The target is a C1q domain-containing protein from Bacillaceae.

Target sequence: MRTKNVKPYTYGSLYKQDHPDDGILPIIAGNLVNFNIAGPYQNTRPNVATNRITVFKSGVYHITANVSVILEEEQFAEFTINLSSNKSEPHPLVGSIFDVNGISIITGTTVQSFLNAGDEVGIYIAKAFAPGDKPLKYNRAALTLFLLDEFLKN

Starting minibinder sequence: GEEELKIADALADKLIDEFFNIRIAYRKVEKAAKGKKPTKAQRAEFAKLRAQFKEVRKKLKQVVEKYDYESDEVEFVLEEIEDILDDIEEILN

Computed backbone of the complex, before any changes:
């Protein structure tokens, strides 16, 4: 006799963990933030090779993103939490813009957003401005999500 | 029982990882061939990926059947494989 495997909670996480002296990456507009650690997950699939978390249940998610940036004066970086799928162009989640001007700091945001099963979420580098040839840099990042309210079809 | 569910979870998790790795390779060749007739090398790669997706589908269905195992992730993966295989058949035929 067999029973259906039901897992009650839905969550996922991706991290980039760094030493202060290495693993620092350039902030390049048009790229996703890079992750190197898949954190705890259930009913989601974080993927370090694609820098995205895939969800498998439709519903409202609590989503948090942050990036530890290393900026010089007059440098500017802007990030968004982007939604992507096989069926549409990637786009930012509502309220998910976060930016930083001329200061080394941890920047981030938290949003609540409806996701459909199969949607993928990542941190997108929307803008990177650096006068001269000095690269903008980041060393740590986190992307986490969990399901607040599942959409169930009657 | 609970021991069988633990085994099924581990088997499914491994197969789902295999699926996502194969899909990365599929998306690369699909993007490179988008809007164009695939080259001979691209057609060979699609045929290789088709076989890999079919093998993961077979093994994942075996886990589902043997352990009466269900999850939203497995359901998604099996449906996505069917969609991808349909697309590959259109590309190759």
């Amino acid at each position: 006799m067999r029973t259906k495997n039901v897992k009650p909670y839905t969550y996922g996480s991706l991290y980039k963990q760094d030493h202060p002296d290495d693993g620092i990456l350039p902030i390049i507009a048009g790229n996703l933030v890079n992750f190197n650690i898949a954190g705890p997950y259930q009913n989601t699939r974080p993927n370090v090779a694609t820098n995205r978390i895939t969800v498998f249940k439709s519903g409202v998610y609590h989503i948090t993103a942050n990036v530890s940036v290393i900026l010089e004066e007059e440098q500017f970086a802007e990030f968004t939490i982007n939604l992507s799928s096989n069926k549409s162009e990637p786009h930012p989640l509502v309220g998910s813009i976060f930016d930083v001007n001329g200061i080394s700091i941890i920047t981030g945001t938290t949003v609540q957003s409806f996701l459909n099963a199969g949607d993928e979420v990542g941190i997108y580098i929307a803008k990177a401005f650096a006068p001269g040839d000095k690269p903008l840099k980041y060393n740590r990042a986190a992307l986490t999500l969990f399901l607040l309210d599942e959409f169930l079809k009657n | 029982g609970e021991e069988e569910l633990k085994i099924a979870d581990a088997l499914a998790d491994k197969l789902i990882d295999e699926f996502f790795n194969i899909r990365i390779a599929y998306r690369k060749v699909e993007k490179a061939a988008k809007g164009k007739k695939p080259t001979k090398a691209q057609r060979a790669e699609f045929a290789k990926l088709r076989a890999q997706f079919k093998e993961v589908r077979k093994k994942l269905k075996q886990v589902v059947e043997k352990y009466d195992y269900e999850s939203d992730e497995v359901e998604f993966v099996l449906e996505e494989i069917e969609d991808i295989l349909d697309d590959i058949e259109e590309i190759l035929n």

All structures and binding outcomes here are computational predictions, and none comes from an experiment.

Step 1 is Y67->R + D68->N + F76->L in the binder. Y67, on helix 2, has no stable partner, the loop residue D68 lies against target R2, and F76, on helix 3, rests on target F56 and G118. The combination is expected to lower affinity, so the starting design remains the incumbent. R67 finds no partner either, N68 adds a hydrogen bond to the backbone of target M1, and L76 touches target F56 and A117. These contacts don't explain the drop, and no single change can be blamed.

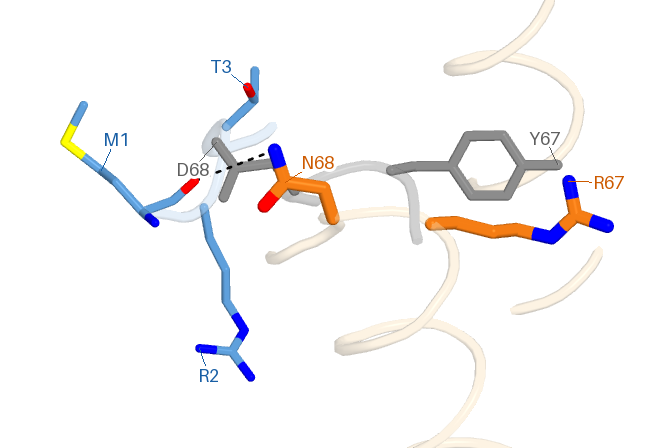
D68->N and Y67->R with target M1, R2 and T3; in close-ups, old side chains are gray, new ones orange and target residues blue. Here and below, any dashes link polar atoms that lie close in one sampled model; the text goes by what most predictions agree on, which may be fewer bonds.

Step 2 is F20->D + D68->E. Binder F20, on helix 1, sits against target R45, T54 and F56, while D68 touches target R2. The pair leaves the predicted hold on the target far looser than the incumbent's, and is dropped. The variant can't be placed reliably, so there are no new contacts to read. A likely cause is putting a small charged group where an aromatic ring covered a partly nonpolar patch, though E68 may contribute.

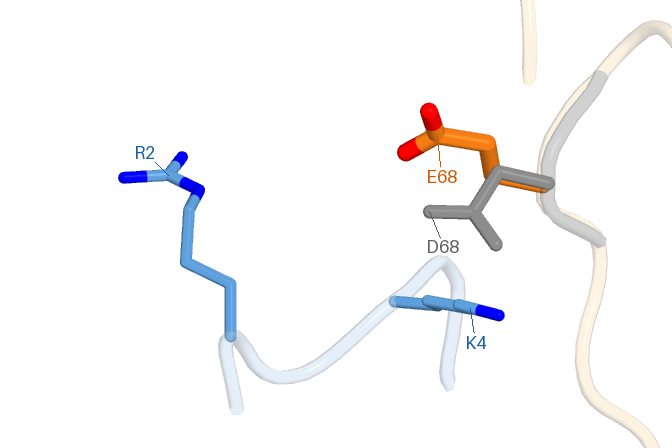
D68->E with target R2 and K4.

Step 3 is Y67->E + D72->W. Binder Y67 makes no lasting contact, while D72, on helix 3, forms a salt bridge with target K57 but also sits near the like-charged target E150. Per the model, binding moves downward, and the incumbent stays. E67 remains unengaged, and W72 leans on target M1 and K57. The added packing may not repay the lost salt bridge, even with the repulsion removed.

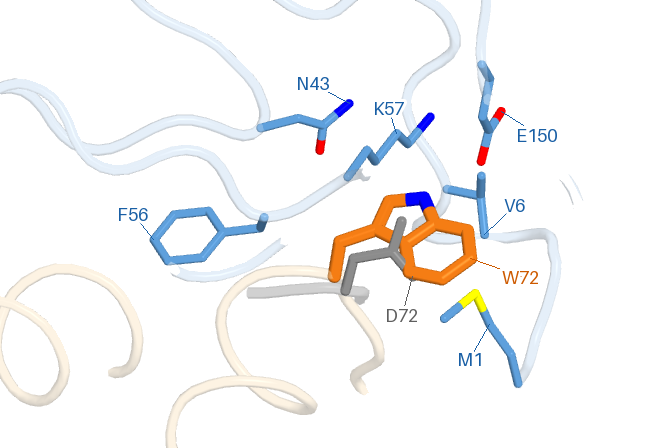
D72->W with target M1, V6, N43, F56, K57 and E150.

Step 4 is E73->P + F76->V, both on helix 3. Binder E73 pairs with target R45 and touches target F56, and F76 covers target F56 and G118. Set against the incumbent, the variant shows superior predicted binding, and both changes are carried forward. P73 keeps the F56 contact without the salt bridge, and V76 meets target F56 and A117. Compact side chains may fit better around the target's ring, and proline is often tolerated near the start of a helix.

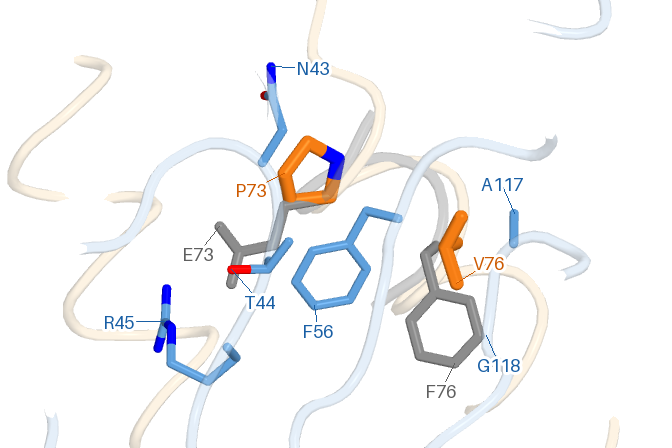
F76->V and E73->P with target N43, T44, R45, F56, A117 and G118.

Step 5 is D9->E + P73->E. Binder D9, on helix 1, hydrogen-bonds to target N5 and pairs with target K7, and P73 rests on target F56. In the model, the changes seem to leave complex formation about where it was, so the incumbent stands. E9 keeps the K7 salt bridge but loses the N5 bond, and E73 recovers its bridge to target R45. Since restoring that glutamate makes little difference, V76 may have mattered more in step 4, although the change at position 9 clouds the comparison.

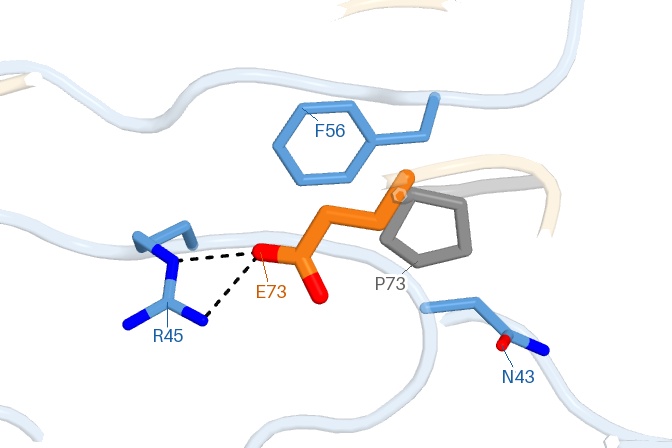
P73->E with target N43, R45 and F56.

Step 6 is D68->N + E70->A + E80->Q. In the incumbent's loop, D68 forms a salt bridge with target R2 and E70 with target K4, while their backbone pairs with that of target T3 and N5. Binder E80, on helix 3, only grazes target N86. Under these changes, predicted binding is better, and all three enter the incumbent.

N68 hydrogen-bonds to the backbone of target M1 and R2, A70 nestles against target R2 and K4, and the backbone pairing survives. Q80 just brushes target G118. A close fit along the target's N-terminal stretch may be worth more than the salt bridges given up. N68 was also in the losing step 1, so it guarantees no gain.

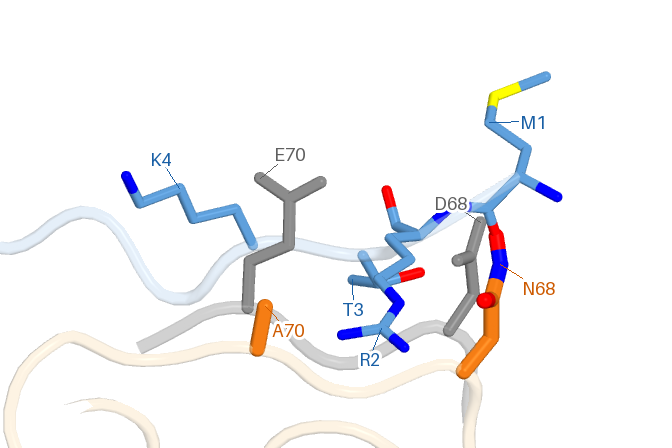
E70->A and D68->N with target M1, R2, T3 and K4.

Step 7 is N68->Y + P73->I. Binder N68 bonds to the backbone of target M1 and R2, and P73 contacts target F56. The pair is expected to lower affinity sharply and is not kept. Y68 lies against M1 and R2 without those bonds, though it still bonds to target T3. I73 stays on F56, but binder I16 loses its packing with target R45, as does binder D72 with target K57. The bulkier residues may be nudging the binder out of position.

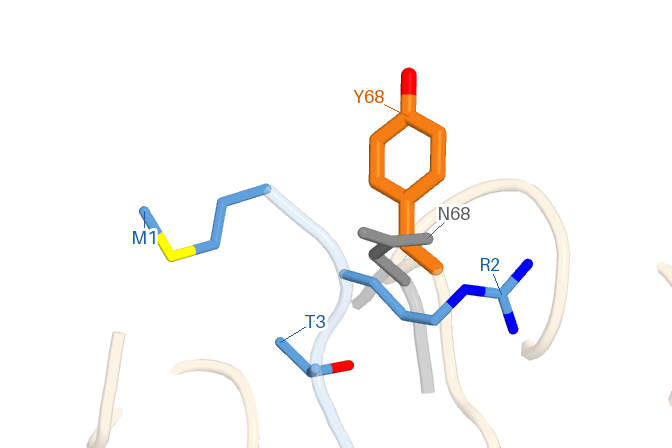
N68->Y with target M1, R2 and T3.

Step 8 is I16->Y + N68->L. Binder I16, on helix 1, lies along target R45, and N68 engages target M1, R2 and T3. This leaves the modelled hold much looser than the incumbent's, so neither change survives. Y16 still touches R45, but L68 retains only packing against M1. Leucine is close to asparagine in size but has no side-chain amide, so lost hydrogen bonding is a plausible cause. Crowding by the tyrosine can't be excluded.

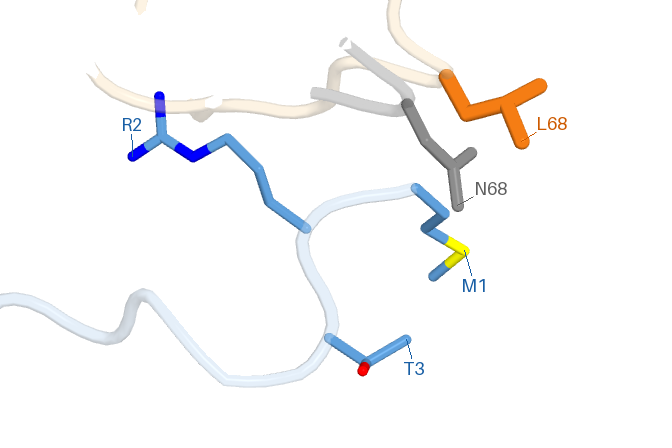
N68->L with target M1, R2 and T3.

Step 9 is I16->R + D72->L. Binder I16 contacts target R45, and D72 touches target F56 and pairs with target K57. Computed binding moves steeply downward, and the incumbent is unchanged. No dependable bound arrangement emerges, so any explanation rests on chemistry alone: R16 would bring a positive charge next to the target's arginine, and L72 can't form a salt bridge.

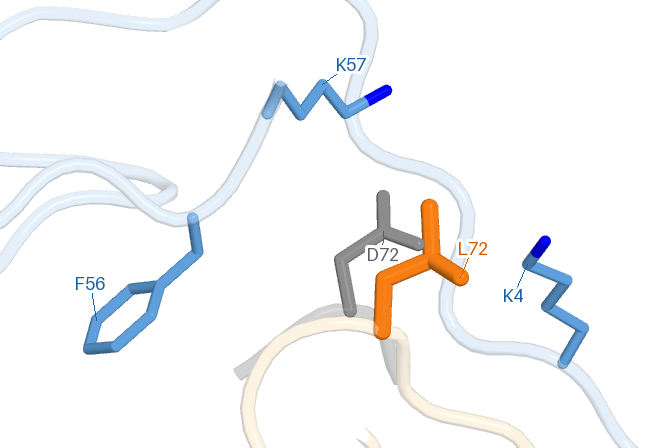
D72->L, overlaid on the incumbent's pose, with target K4, F56 and K57.

Step 10 is L5->I + D83->N. Binder L5, on helix 1, rests against target N5, and D83, on helix 3, scarcely reaches target N86. Compared with the incumbent, the variant's predicted binding is essentially indistinguishable, and it isn't adopted. I5 touches target T3 as well as N5, while N83 stays at the fringe of N86. Both positions appear to tolerate conservative swaps.

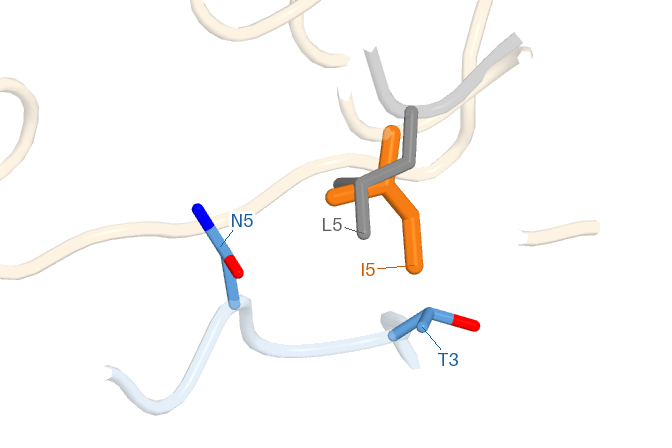
L5->I with target T3 and N5.

Step 11 is V64->M + Q80->L. Binder V64, on helix 2, touches target R2, and Q80 skims target G118. Relative to the incumbent, the pair seems to favor complex formation in the model, and both changes are kept. M64 still lies against R2, L80 makes glancing contact with target N86 and G118, and binder V76 picks up packing with target A117. Methionine may follow the arginine's long side chain better, or leucine may help seat helix 3, but the contacts shift too little to decide.

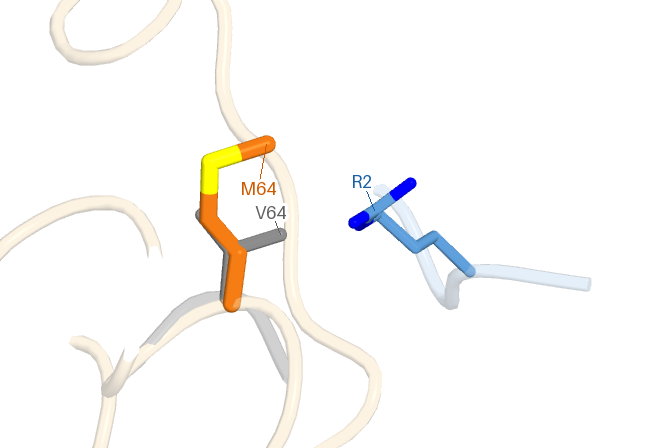
V64->M with target R2.

Step 12 is R27->K + D72->E + D87->T. Each old binder residue is in a salt bridge: R27 on helix 1 with target E120, D72 with target K4 and K57, and D87 on helix 3 with target K87. Under this set, predicted binding is worse, and the incumbent holds. K27 merely brushes target N86, and T87 has no lasting partner. E72 keeps the K4 bridge but only packs against K57, and it lies near target E150. The lost charge pairs probably account for the decline, in unknown shares.

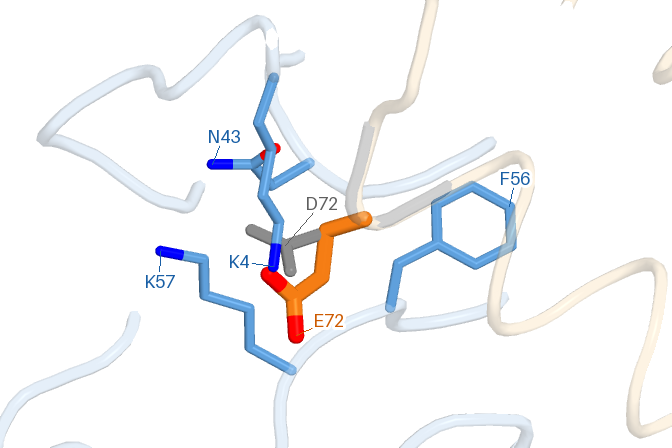
D72->E with target K4, N43, F56 and K57.

Step 13 is R27->K + S71->Q. Binder R27 pairs with target E120, and the loop residue S71 lightly touches target K4 and N5. These changes are expected to lower affinity and are discarded. K27 again misses E120, Q71 makes only faint contacts, and binder A70 loses its backbone bonds to target T3 and N5. Lysine may lack the reach of arginine here, and the larger residue at 71 may disturb the loop.

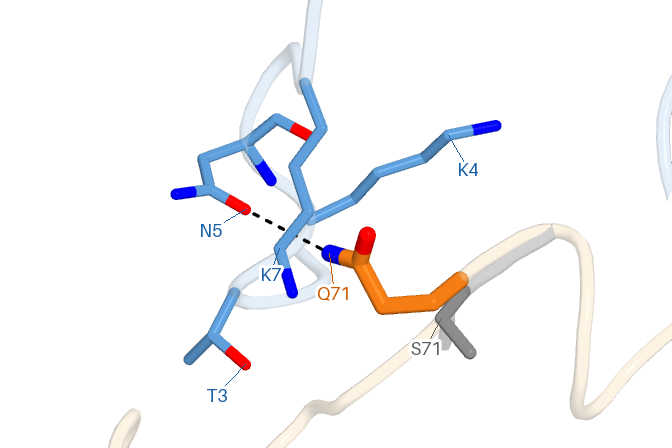
S71->Q with target T3, K4, N5 and K7.

Step 14 is D9->E + D83->E. Binder D9 engages target N5 and K7, and D83 now lies against target K87. Lengthening both acids leaves the predicted hold about as it was, and the incumbent is retained. E9 keeps the K7 salt bridge without the N5 bond, while E83 trades its K87 contact for a hydrogen bond to target N86. Either these differences are minor or they offset each other.

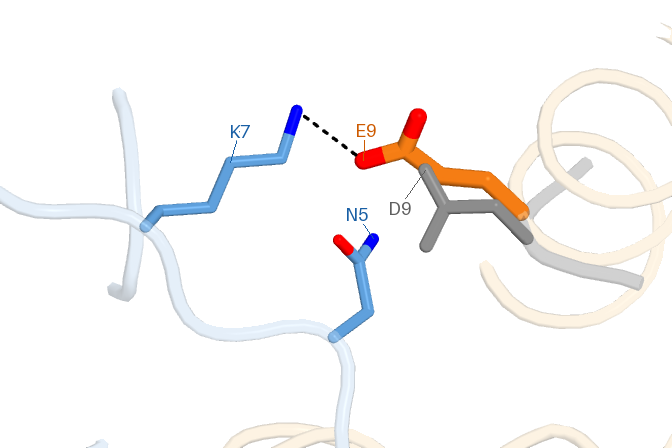
D9->E with target N5 and K7.

Step 15 is F20->L + R27->H + V77->W. Binder F20 covers target R45, T54 and F56, R27 pairs with target E120, and V77, on helix 3, also meets target F56. Per the model, binding falls far below the incumbent's, and nothing is carried forward. The variant's position is too uncertain for contacts to be assigned. Shrinking one side chain and enlarging another around F56 could spoil the fit, and histidine is unlikely to replace the arginine's salt bridge.

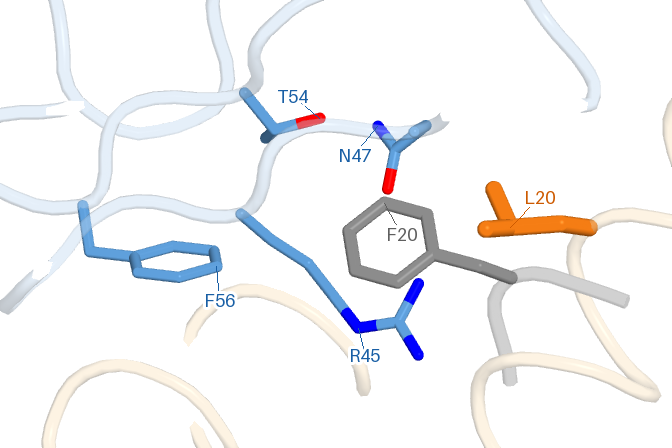
F20->L with target R45, N47, T54 and F56.

Step 16 is D9->L + E75->S. Binder D9 bonds to target N5 and K7, and E75, on helix 3, forms a salt bridge with target K4. Set against the incumbent, the variant has inferior predicted binding and is dropped. Neither new residue keeps a stable contact. Binder M64 and N68 also lose their packing with target R2, and N68 its backbone bond to target T3. The acids may help hold the target's positively charged N-terminal stretch against the binder.

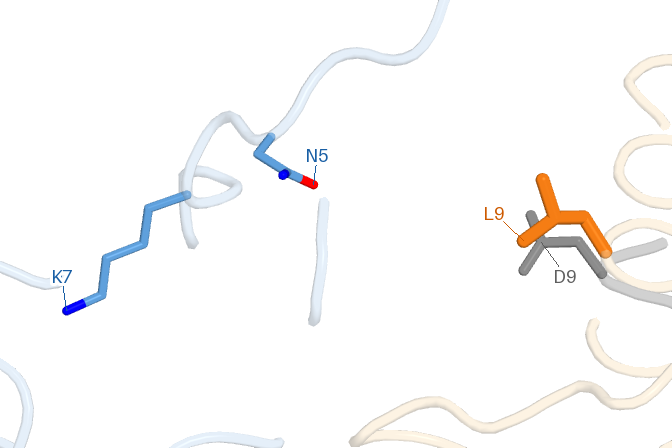
D9->L with target N5 and K7.

Step 17 is D9->E + E65->D + D83->E. Binder D9 contacts target N5 and K7, E65 on helix 2 hardly reaches target R2, and D83 rests on target K87. In the model, complex formation seems largely unaffected, so the incumbent stays. E9 keeps the K7 bridge, D65 gains one with R2, and E83 bonds to target N86, but binder N68 and A70 lose their backbone bonds to target T3. The gains and losses may roughly cancel.

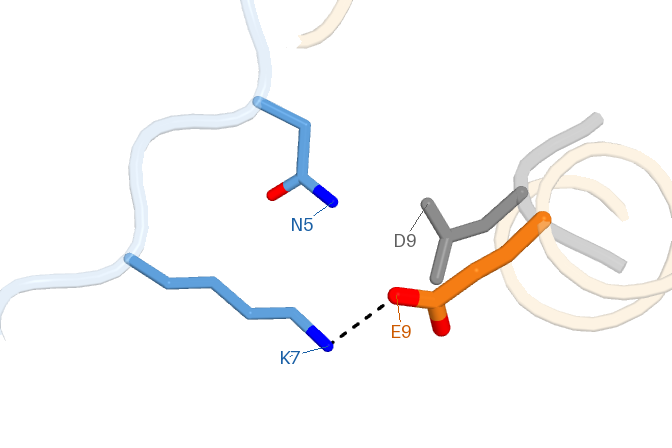
D9->E with target N5 and K7.

The best design is the one from step 11, and its predicted binding is far better than that of the starting design. Relative to the start, it carries V64->M + D68->N + E70->A + E73->P + F76->V + E80->L, and its interface is modelled with confidence.

Final sequence: GEEELKIADALADKLIDEFFNIRIAYRKVEKAAKGKKPTKAQRAEFAKLRAQFKEVRKKLKQVMEKYNYASDPVEVVLELIEDILDDIEEILN

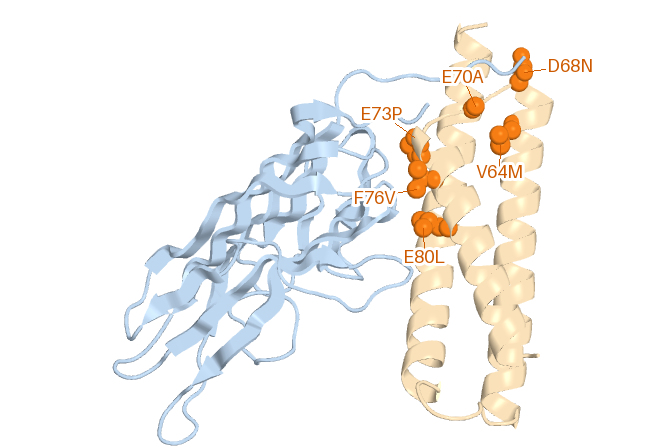
The whole final complex, with the target pale blue, the binder pale orange and side chains that differ from the start as orange spheres.

For this target, the predictions favor a snug nonpolar patch around target F56, made of an aromatic ring at binder position 20 and compact side chains such as V76 and V77. Binder I16 supports it by lying along target R45, and position 73 appears to accept proline or glutamate. Every variant that replaces F20 or I16 fares far worse in the model, though always with other changes alongside.

They also favor a binder loop that pairs backbone to backbone with target T3 and N5, with asparagine at 68 to bond to the backbone of target M1 and R2, and a small alanine at 70. Methionine at binder position 64 and leucine at 80 are favored as a pair.

Around these contacts, the favored design matches charge to charge. It has binder acids at 9 for target K7, at 13 and 17 for target R45, at 72 for target K4 and K57, at 75 for target K4, and at 87 for target K87. Binder arginines at 23 and 27 meet target E120, and binder K34 meets target E89. Either aspartate or glutamate seems to serve at 9 and 83, whereas 72 does best in the designs that keep aspartate.

Since the changes all come in groups, the warnings are inferences. The predictions argue against bulky or nonpolar replacements at binder position 68, tryptophan at 77, shorter substitutes for R27, and removing the acids at 9, 72 and 75 that face the target's lysines.